Designing a minibinder against an SMI1/KNR4 family protein

The starting design was a 64-residue minibinder that laid two helices against its target, an SMI1/KNR4 family protein from Bacillaceae. Every structure and binding outcome described here was computed, not measured.

Target sequence: MNNYNFLLKYIVNEDNTQNMKHEFYPLKKDEIKSAEERMGLSFPKELRNFYMTIGYGFMHRDLENQFNRLIDPHSVVDIRLREDFYEFDPDLELYEDDTKLVFFEIVEGFYLSIDFKEQSGKNAVYFVDTLICDSFGEFLMRYDQNSKFYYDLLES

Starting binder sequence: DFEEMKEKIAEYFVKKISELEEELNSPGISKVERARIKQEMEEVVRKFVYMTRRIRLLEALAEQ

Structure prediction before any mutation:
């Protein structure tokens, strides 16, 4: 499950730059490391492994009214540090728990977070304080199969 | 207060778009890099529109 091979086909290359269900862009190791240096922390292990093996990008591109953005390392750090556009973002007030890291943008102002703390090698995924999945890997697997699997949990 | 927020947001927008345009115009840019940059430009535009709207709504509420 921490093997992300089921998503390899969605990595953008010279032959398939558009028209995929998901679009992931590869990352260089230095981009990940420099983001961690800015933040003063290592990324949660499951997320770091995803960055190292797949990259970052967008899921369910056919849902035109949503971003569904799995956020690149430096933008994750911008959000955490309240830099650039995020300096004045009023919606980030709900995401001030520093034991979690905003990593996914559903639509503007609505984010998912990943827990820094591991439980049996798993980093849990949250919407604010609501548990979505016990594992980032499980989240990706379920989300790949069903773009709406967590919607009932977002009822506020 | 709100004017300063709007000015800063516009500054970030101009800076980010200019950086992305410079990157997009780099010699030898690959098809994959071009697609990535265009996607990032779309994201910056959407965020700018969103943030501008949110600030104006807060401003209108404060004026009541």
């Amino acid at each position: 499950m921490n093997n992300y091979n089921f998503l390899l086909k969605y990595i953008v290359n010279e032959d398939n730059t558009q028209n995929m269900k998901h679009e992931f862009y590869p990352l260089k190791k230095d981009e990940i490391k420099s983001a961690e240096e800015r933040m003063g922390l290592s990324f949660p292990k499951e997320l770091r492994n995803f960055y190292m093996t797949i990259g970052y990008g967008f899921m369910h591109r056919d849902l035109e009214n949503q971003f569904n953005r799995l956020i690149d390392p430096h933008s994750v750090v911008d959000i955490r540090l309240r830099e650039d556009f995020y300096e004045f973002d009023p919606d980030l007030e709900l995401y001030e728990d520093d034991t979690k890291l905003v990593f996914f943008e559903i639509v503007e102002g609505f984010y998912l977070s990943i827990d820094f703390k591991e439980q049996s090698g798993k980093n849990a995924v949250y919407f604010v304080d609501t548990l979505i999945c016990d594992s980032f890997g499980e989240f990706l697997m379920r989300y790949d199969q069903n773009s709406k699997f967590y919607y009932d949990l977002l009822e506020s | 207060d709100f004017e300063e927020m709007k000015e800063k947001i516009a500054e970030y927008f101009v800076k980010k778009i200019s950086e992305l345009e410079e990157e997009l115009n780099s010699p030898g840019i690959s098809k994959v890099e071009r697609a990535r940059i265009k996607q990032e430009m779309e994201e910056v535009v959407r965020k700018f529109v969103y943030m501008t709207r949110r600030i104006r709504l807060l401003e209108a509420l404060a004026e009541q």

On the binder's first helix, M5, K8, I9 and Y12 covered a target loop carrying D84, F85 and F88. The second helix ran from target E14, past Y56, F58, F67 and R69, to P90. Along the way, binder E43 formed a salt bridge with target R69, while binder R46, K47 and R54 paired with target E108, E105 and D91, respectively. Each trial edited the binder and was compared with the running best, initially this design.

Trial 1, Y50I, was predicted to impair binding. Isoleucine on the second helix still touched target E108 but could not make the tyrosine's hydrogen bond to target D91. That loss probably mattered, despite new salt bridges elsewhere, and Y50 stayed.

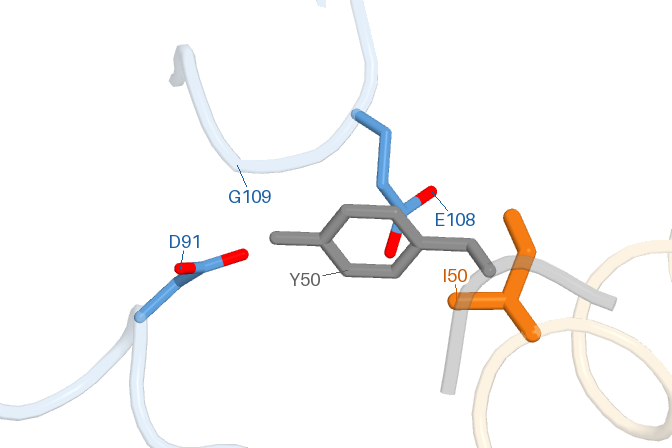
Y50I is shown near target D91, E108 and G109, with the old side chain gray, the new one orange and target residues blue. The close-ups each come from a single predicted structure, whose polar contacts are dashed; the description keeps to bonds found in a majority of the models.

In trial 2, Q39G was predicted to improve binding greatly and became the running best. The glutamine had rested against target F58 and hydrogen-bonded to R61, whereas glycine only grazed Y25 and F58. Binder E42 gained a salt bridge to target R61. Removing the side chain may have let the second helix settle into a tight spot.

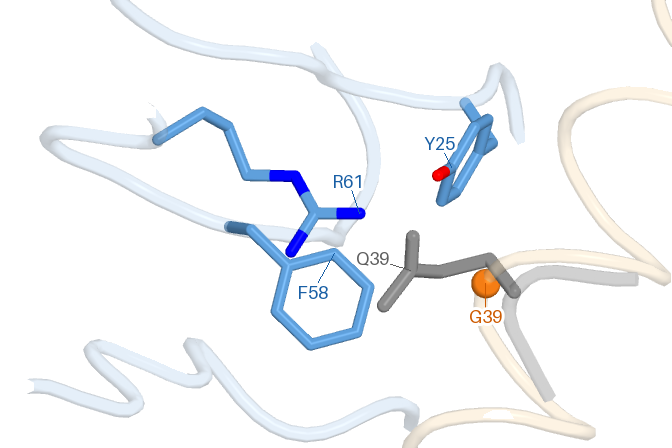
Q39G is shown with target Y25, F58 and R61.

Trial 3 combined Y12E and E43K and came out far behind in the prediction. On the first helix, glutamate lost the tyrosine's hydrogen bond to target E87 and put negative charge beside D84. On the second, lysine reached target S75 but turned the salt bridge with R69 into a meeting of like charges. Either repulsion could have contributed.

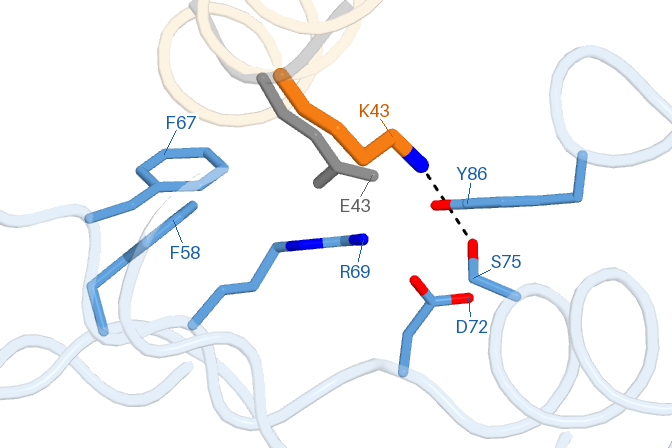
E43K is shown among target F67, R69, D72 and S75.

R46Y with L58A, trial 4, was predicted to be strongly deleterious. Tyrosine lay against target F67 and E108 but lacked the arginine's salt bridge to E108 and its hydrogen bond to the Q66 backbone. Near the binder's C-terminus, alanine no longer reached target P90. The cost could not be divided between the edits.

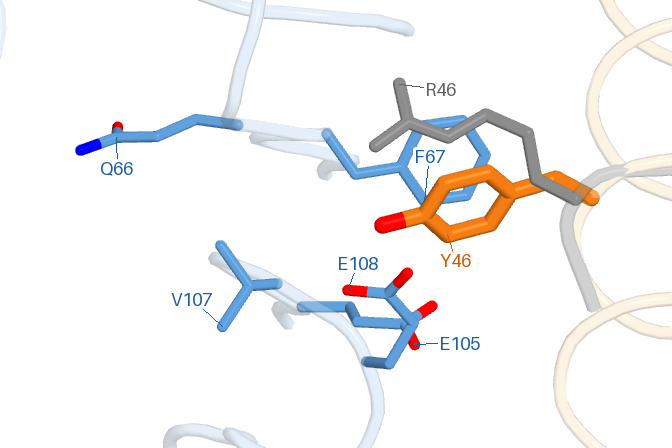
R46Y is shown beside target Q66, F67 and E108.

Trial 5 paired E43L with M51Q and was predicted to diminish binding. Leucine stayed against target F67 and R69 without the salt bridge. Glutamine at 51 hydrogen-bonded to the target's F85 backbone but gave up the methionine's contact with D89. Binder E42 also lost its pairing with target R61, leaving several possible causes.

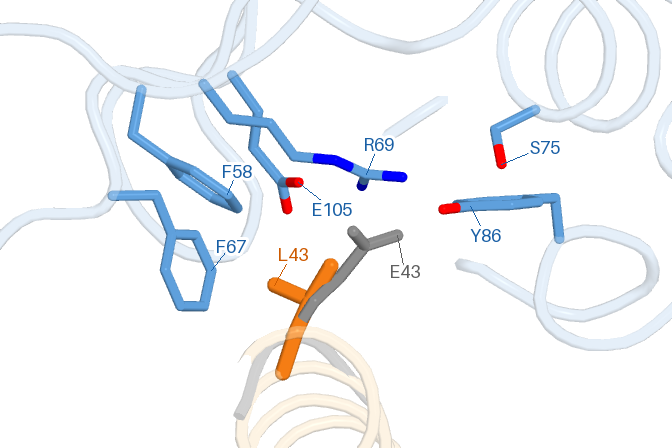
E43L is shown with target F58, F67 and R69.

G39N, in trial 6, came out behind in the prediction. Unlike glycine, asparagine hydrogen-bonded to target Y25 and R61 and sat firmly against F58, but binder R46 lost its bond to the target's Q66 backbone. Both amides tried here had fared worse than glycine, suggesting that room was worth more than local hydrogen bonds.

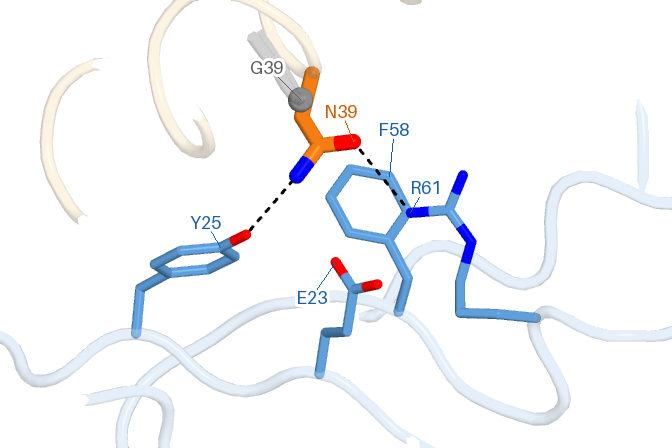
G39N is shown near target Y25, F58 and R61.

For trial 7, E43Q and K47L together were predicted to impair binding. Glutamine kept contact with target F67 and R69 but no longer formed a salt bridge. Leucine leaned on target F85 and Y86, without the lysine's salt bridge to E105 or hydrogen bond to Y111. The added nonpolar contact apparently did not repay these losses.

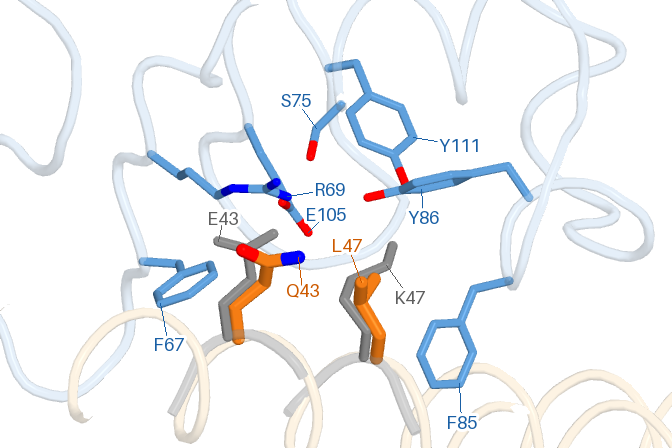
K47L and E43Q are shown with target R69, F85, Y86, E105 and Y111.

Trial 8, F13K with E43V, was predicted to be beneficial, and both edits entered the running best. Lysine on the first helix only brushed target F85, which the phenylalanine had contacted. Valine gave up the salt bridge to target R69, but escaped the like charge of D72 and added F58 to its contacts with F67 and R69. A compact nonpolar group plausibly suited these aromatic neighbours, though neither edit was tested alone.

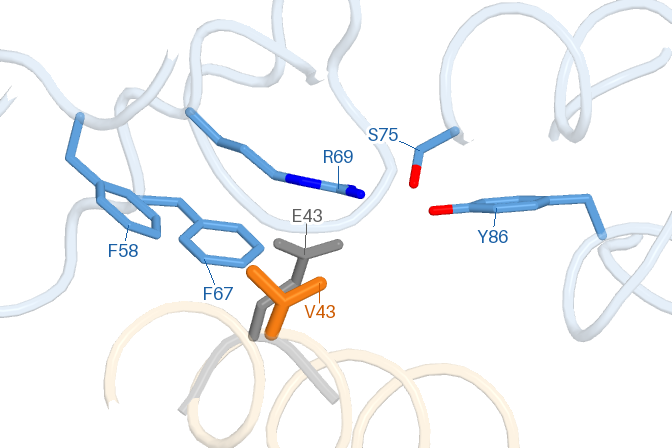
E43V is shown among target F58, F67 and R69.

K31N, trial 9, was predicted to be neutral and was not kept. At the start of the second helix, asparagine preserved the lysine's contact and backbone hydrogen bond with target E14. A bond made through the backbone would be expected to depend little on the side chain.

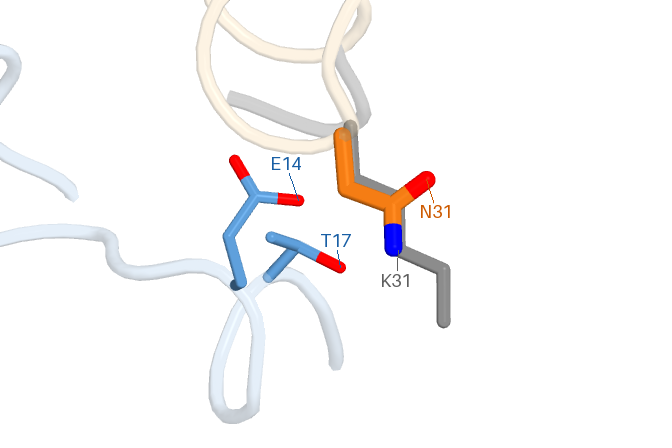
K31N is shown beside target E14 and T17.

In trial 10, R46F and M51R were predicted to diminish binding sharply. Phenylalanine kept only target F67, losing the links to Q66 and E108. The new arginine at 51 went well beyond the methionine's contacts, forming salt bridges with target D89 and E108 and hydrogen bonds to the F85 and F88 backbone. These gains did not rescue the pair, perhaps because R46 was hard to replace.

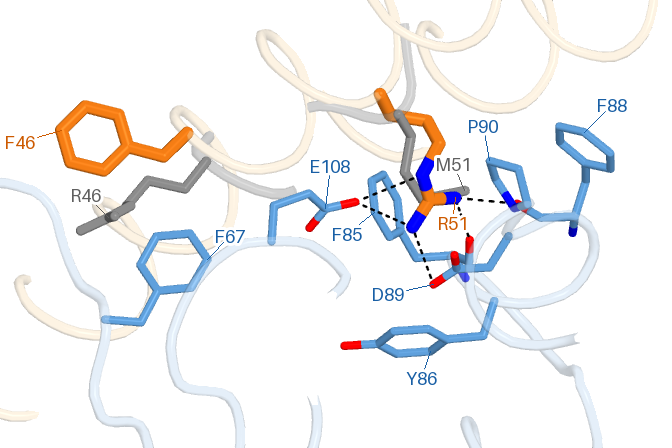
M51R and R46F are shown with target F67, F85, F88, D89 and E108.

Trial 11 introduced V32H and V43K, and fell far behind in the prediction. Histidine retained target V12 but lost the valine's contacts with N13 and E14, including a backbone hydrogen bond. Lysine at 43 left target F58 and bonded to S75, again placing positive charge beside R69. Both changes plausibly hurt.

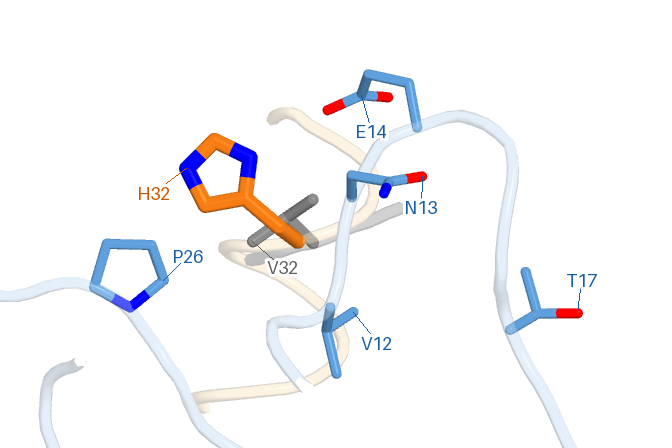
V32H is shown near target V12, N13 and E14.

F48Y, in trial 12, was predicted to leave binding about the same. The phenylalanine on the second helix had made no lasting target contact, while tyrosine reached target F85. That extra touch brought no evident benefit, and F48 remained.

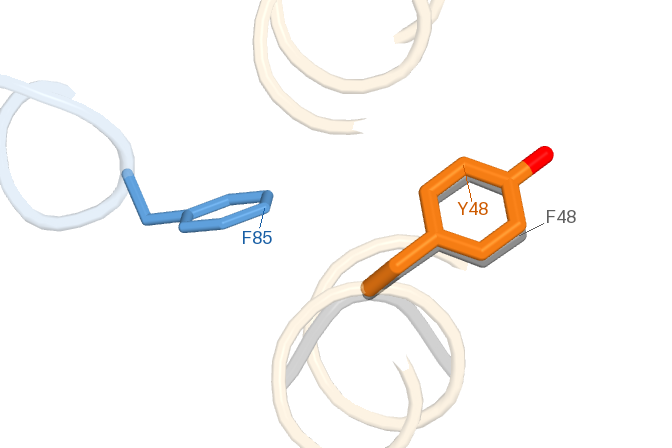
F48Y is shown with target F85.

Trial 13, V44S with R46E, was predicted to impair binding severely. Serine lost the valine's contact with target F85. Glutamate at 46 still met target F67, but lost the Q66 hydrogen bond and faced E108 with a like charge. Reduced nonpolar cover and charge repulsion were both likely costs.

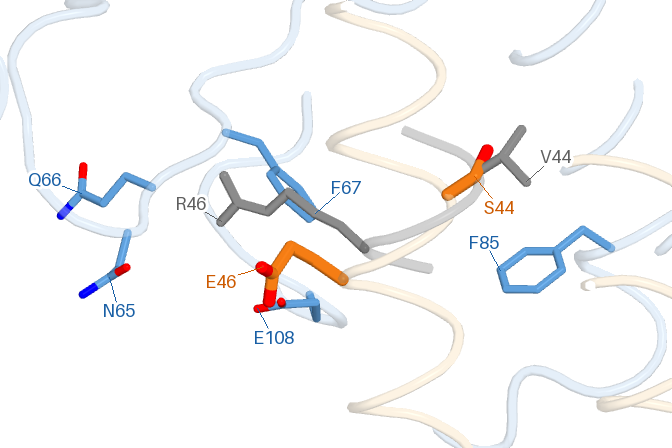
R46E and V44S are shown with target Q66, F67, F85 and E108.

The edits of trial 14, K47N and R54L, were predicted to be deleterious. The shorter asparagine kept target F85 but lost E105 and Y111. Leucine at 54 exchanged a salt bridge with target D91 for contact with P90. Each edit removed a positive partner for an acidic target residue, which probably explained the decline.

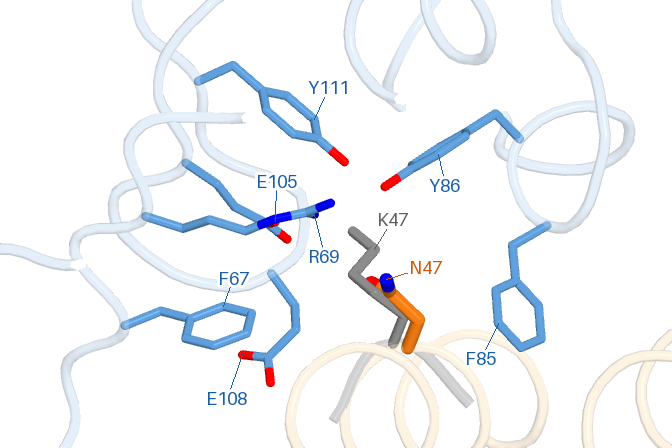
K47N is shown among target F85, E105 and Y111.

Trial 15 made E40D and L58M, which were predicted to boost binding and were carried into the running best. Aspartate kept the glutamate's hydrogen bond to target Y56, and methionine sat against P90 as leucine had. These unchanged contacts did not explain the gain. It may have come from the first helix, where binder K8 and K16 gained salt bridges to target E87 and D84, respectively.

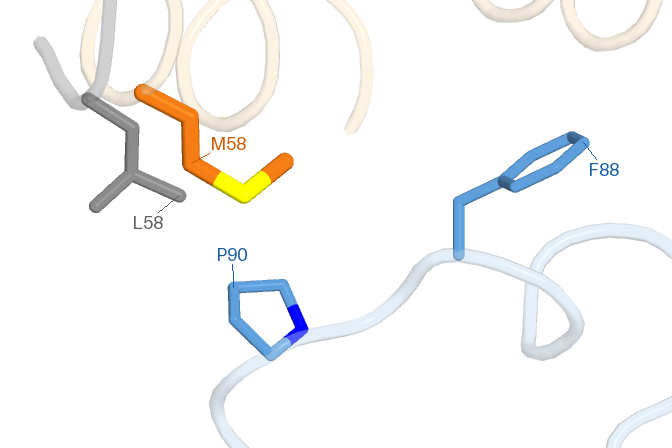
L58M is shown beside target F88 and P90.

With R46Q and K47D, trial 16 came out far behind in the prediction. Glutamine still touched target F67 and E108 but lost the salt bridge and the Q66 hydrogen bond. Aspartate bonded to target Y86 instead of Y111 and set a negative charge near E105, the lysine's former partner. This acidic patch again appeared to favor positive side chains.

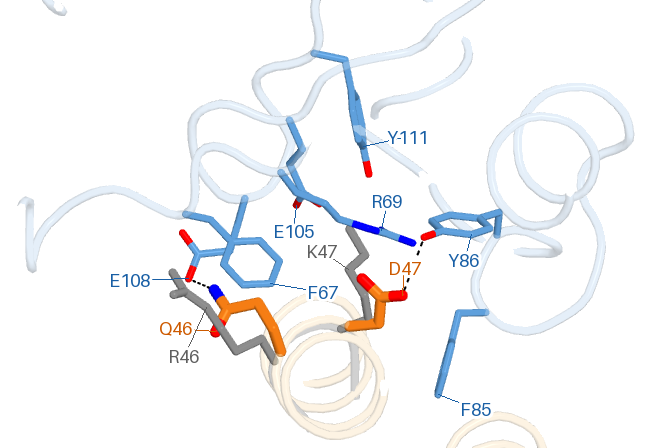
K47D and R46Q are shown with target F67, Y86, E105, E108 and Y111.

Trial 17, I9T with K31A, was predicted to be neutral, and neither edit was kept. Threonine on the first helix held target F85 but lost F88, while alanine retained little of the lysine's contact with target E14. The lost contacts seemed dispensable, at least in this combination.

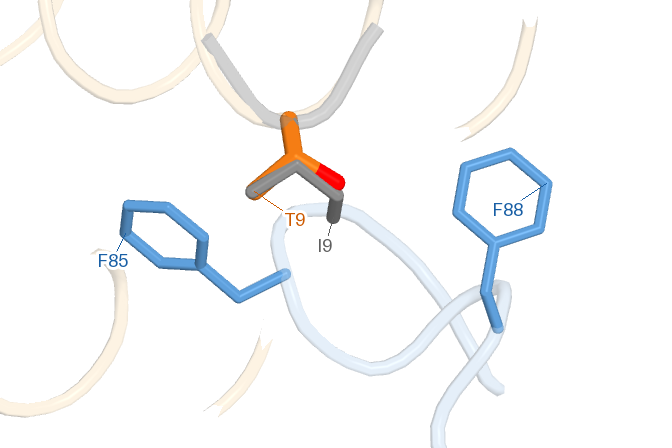
I9T is shown with target F85 and F88.

The best design overall came from trial 15. It carried F13K, Q39G, E40D, E43V and L58M, had a confidently modelled interface, and was predicted to bind far better than the start.

Final binder sequence: DFEEMKEKIAEYKVKKISELEEELNSPGISKVERARIKGDMEVVVRKFVYMTRRIRLMEALAEQ

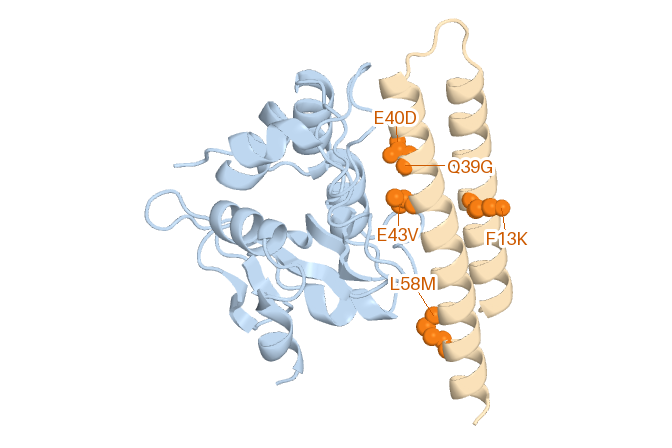
The final complex is shown with the target pale blue, the binder pale orange and side chains that differ from the start as orange spheres.

Overall, the predictions favored a binder with positive side chains facing the target's acidic residues: R46 at E108 and the Q66 backbone, K47 at E105 and Y111, and R54 at D91. Every design that replaced R46 fell far behind, and every one that replaced K47 also lost ground, although these always carried a second edit. Single edits gave the clearest evidence, favoring glycine at 39, next to target F58 and R61, and a tyrosine at 50 able to hydrogen-bond to target D91.

Paired edits more tentatively favored compact nonpolar residues: V43 among target F58, F67 and R69, V32 against the target loop from V12 to E14, and V44 on target F85. The best design also covered the target's D84 to F88 loop with Y12 and other first-helix residues, bonded D40 to target Y56, and placed methionines at 51 and 58 near target D89 and P90. Binder positions 9, 31 and 48 tolerated the changes tried. The predictions argued against amide side chains at 39, lysine at 43, and acidic residues at 12, 46 or 47, and extra hydrogen bonds or salt bridges did not by themselves signal a better design.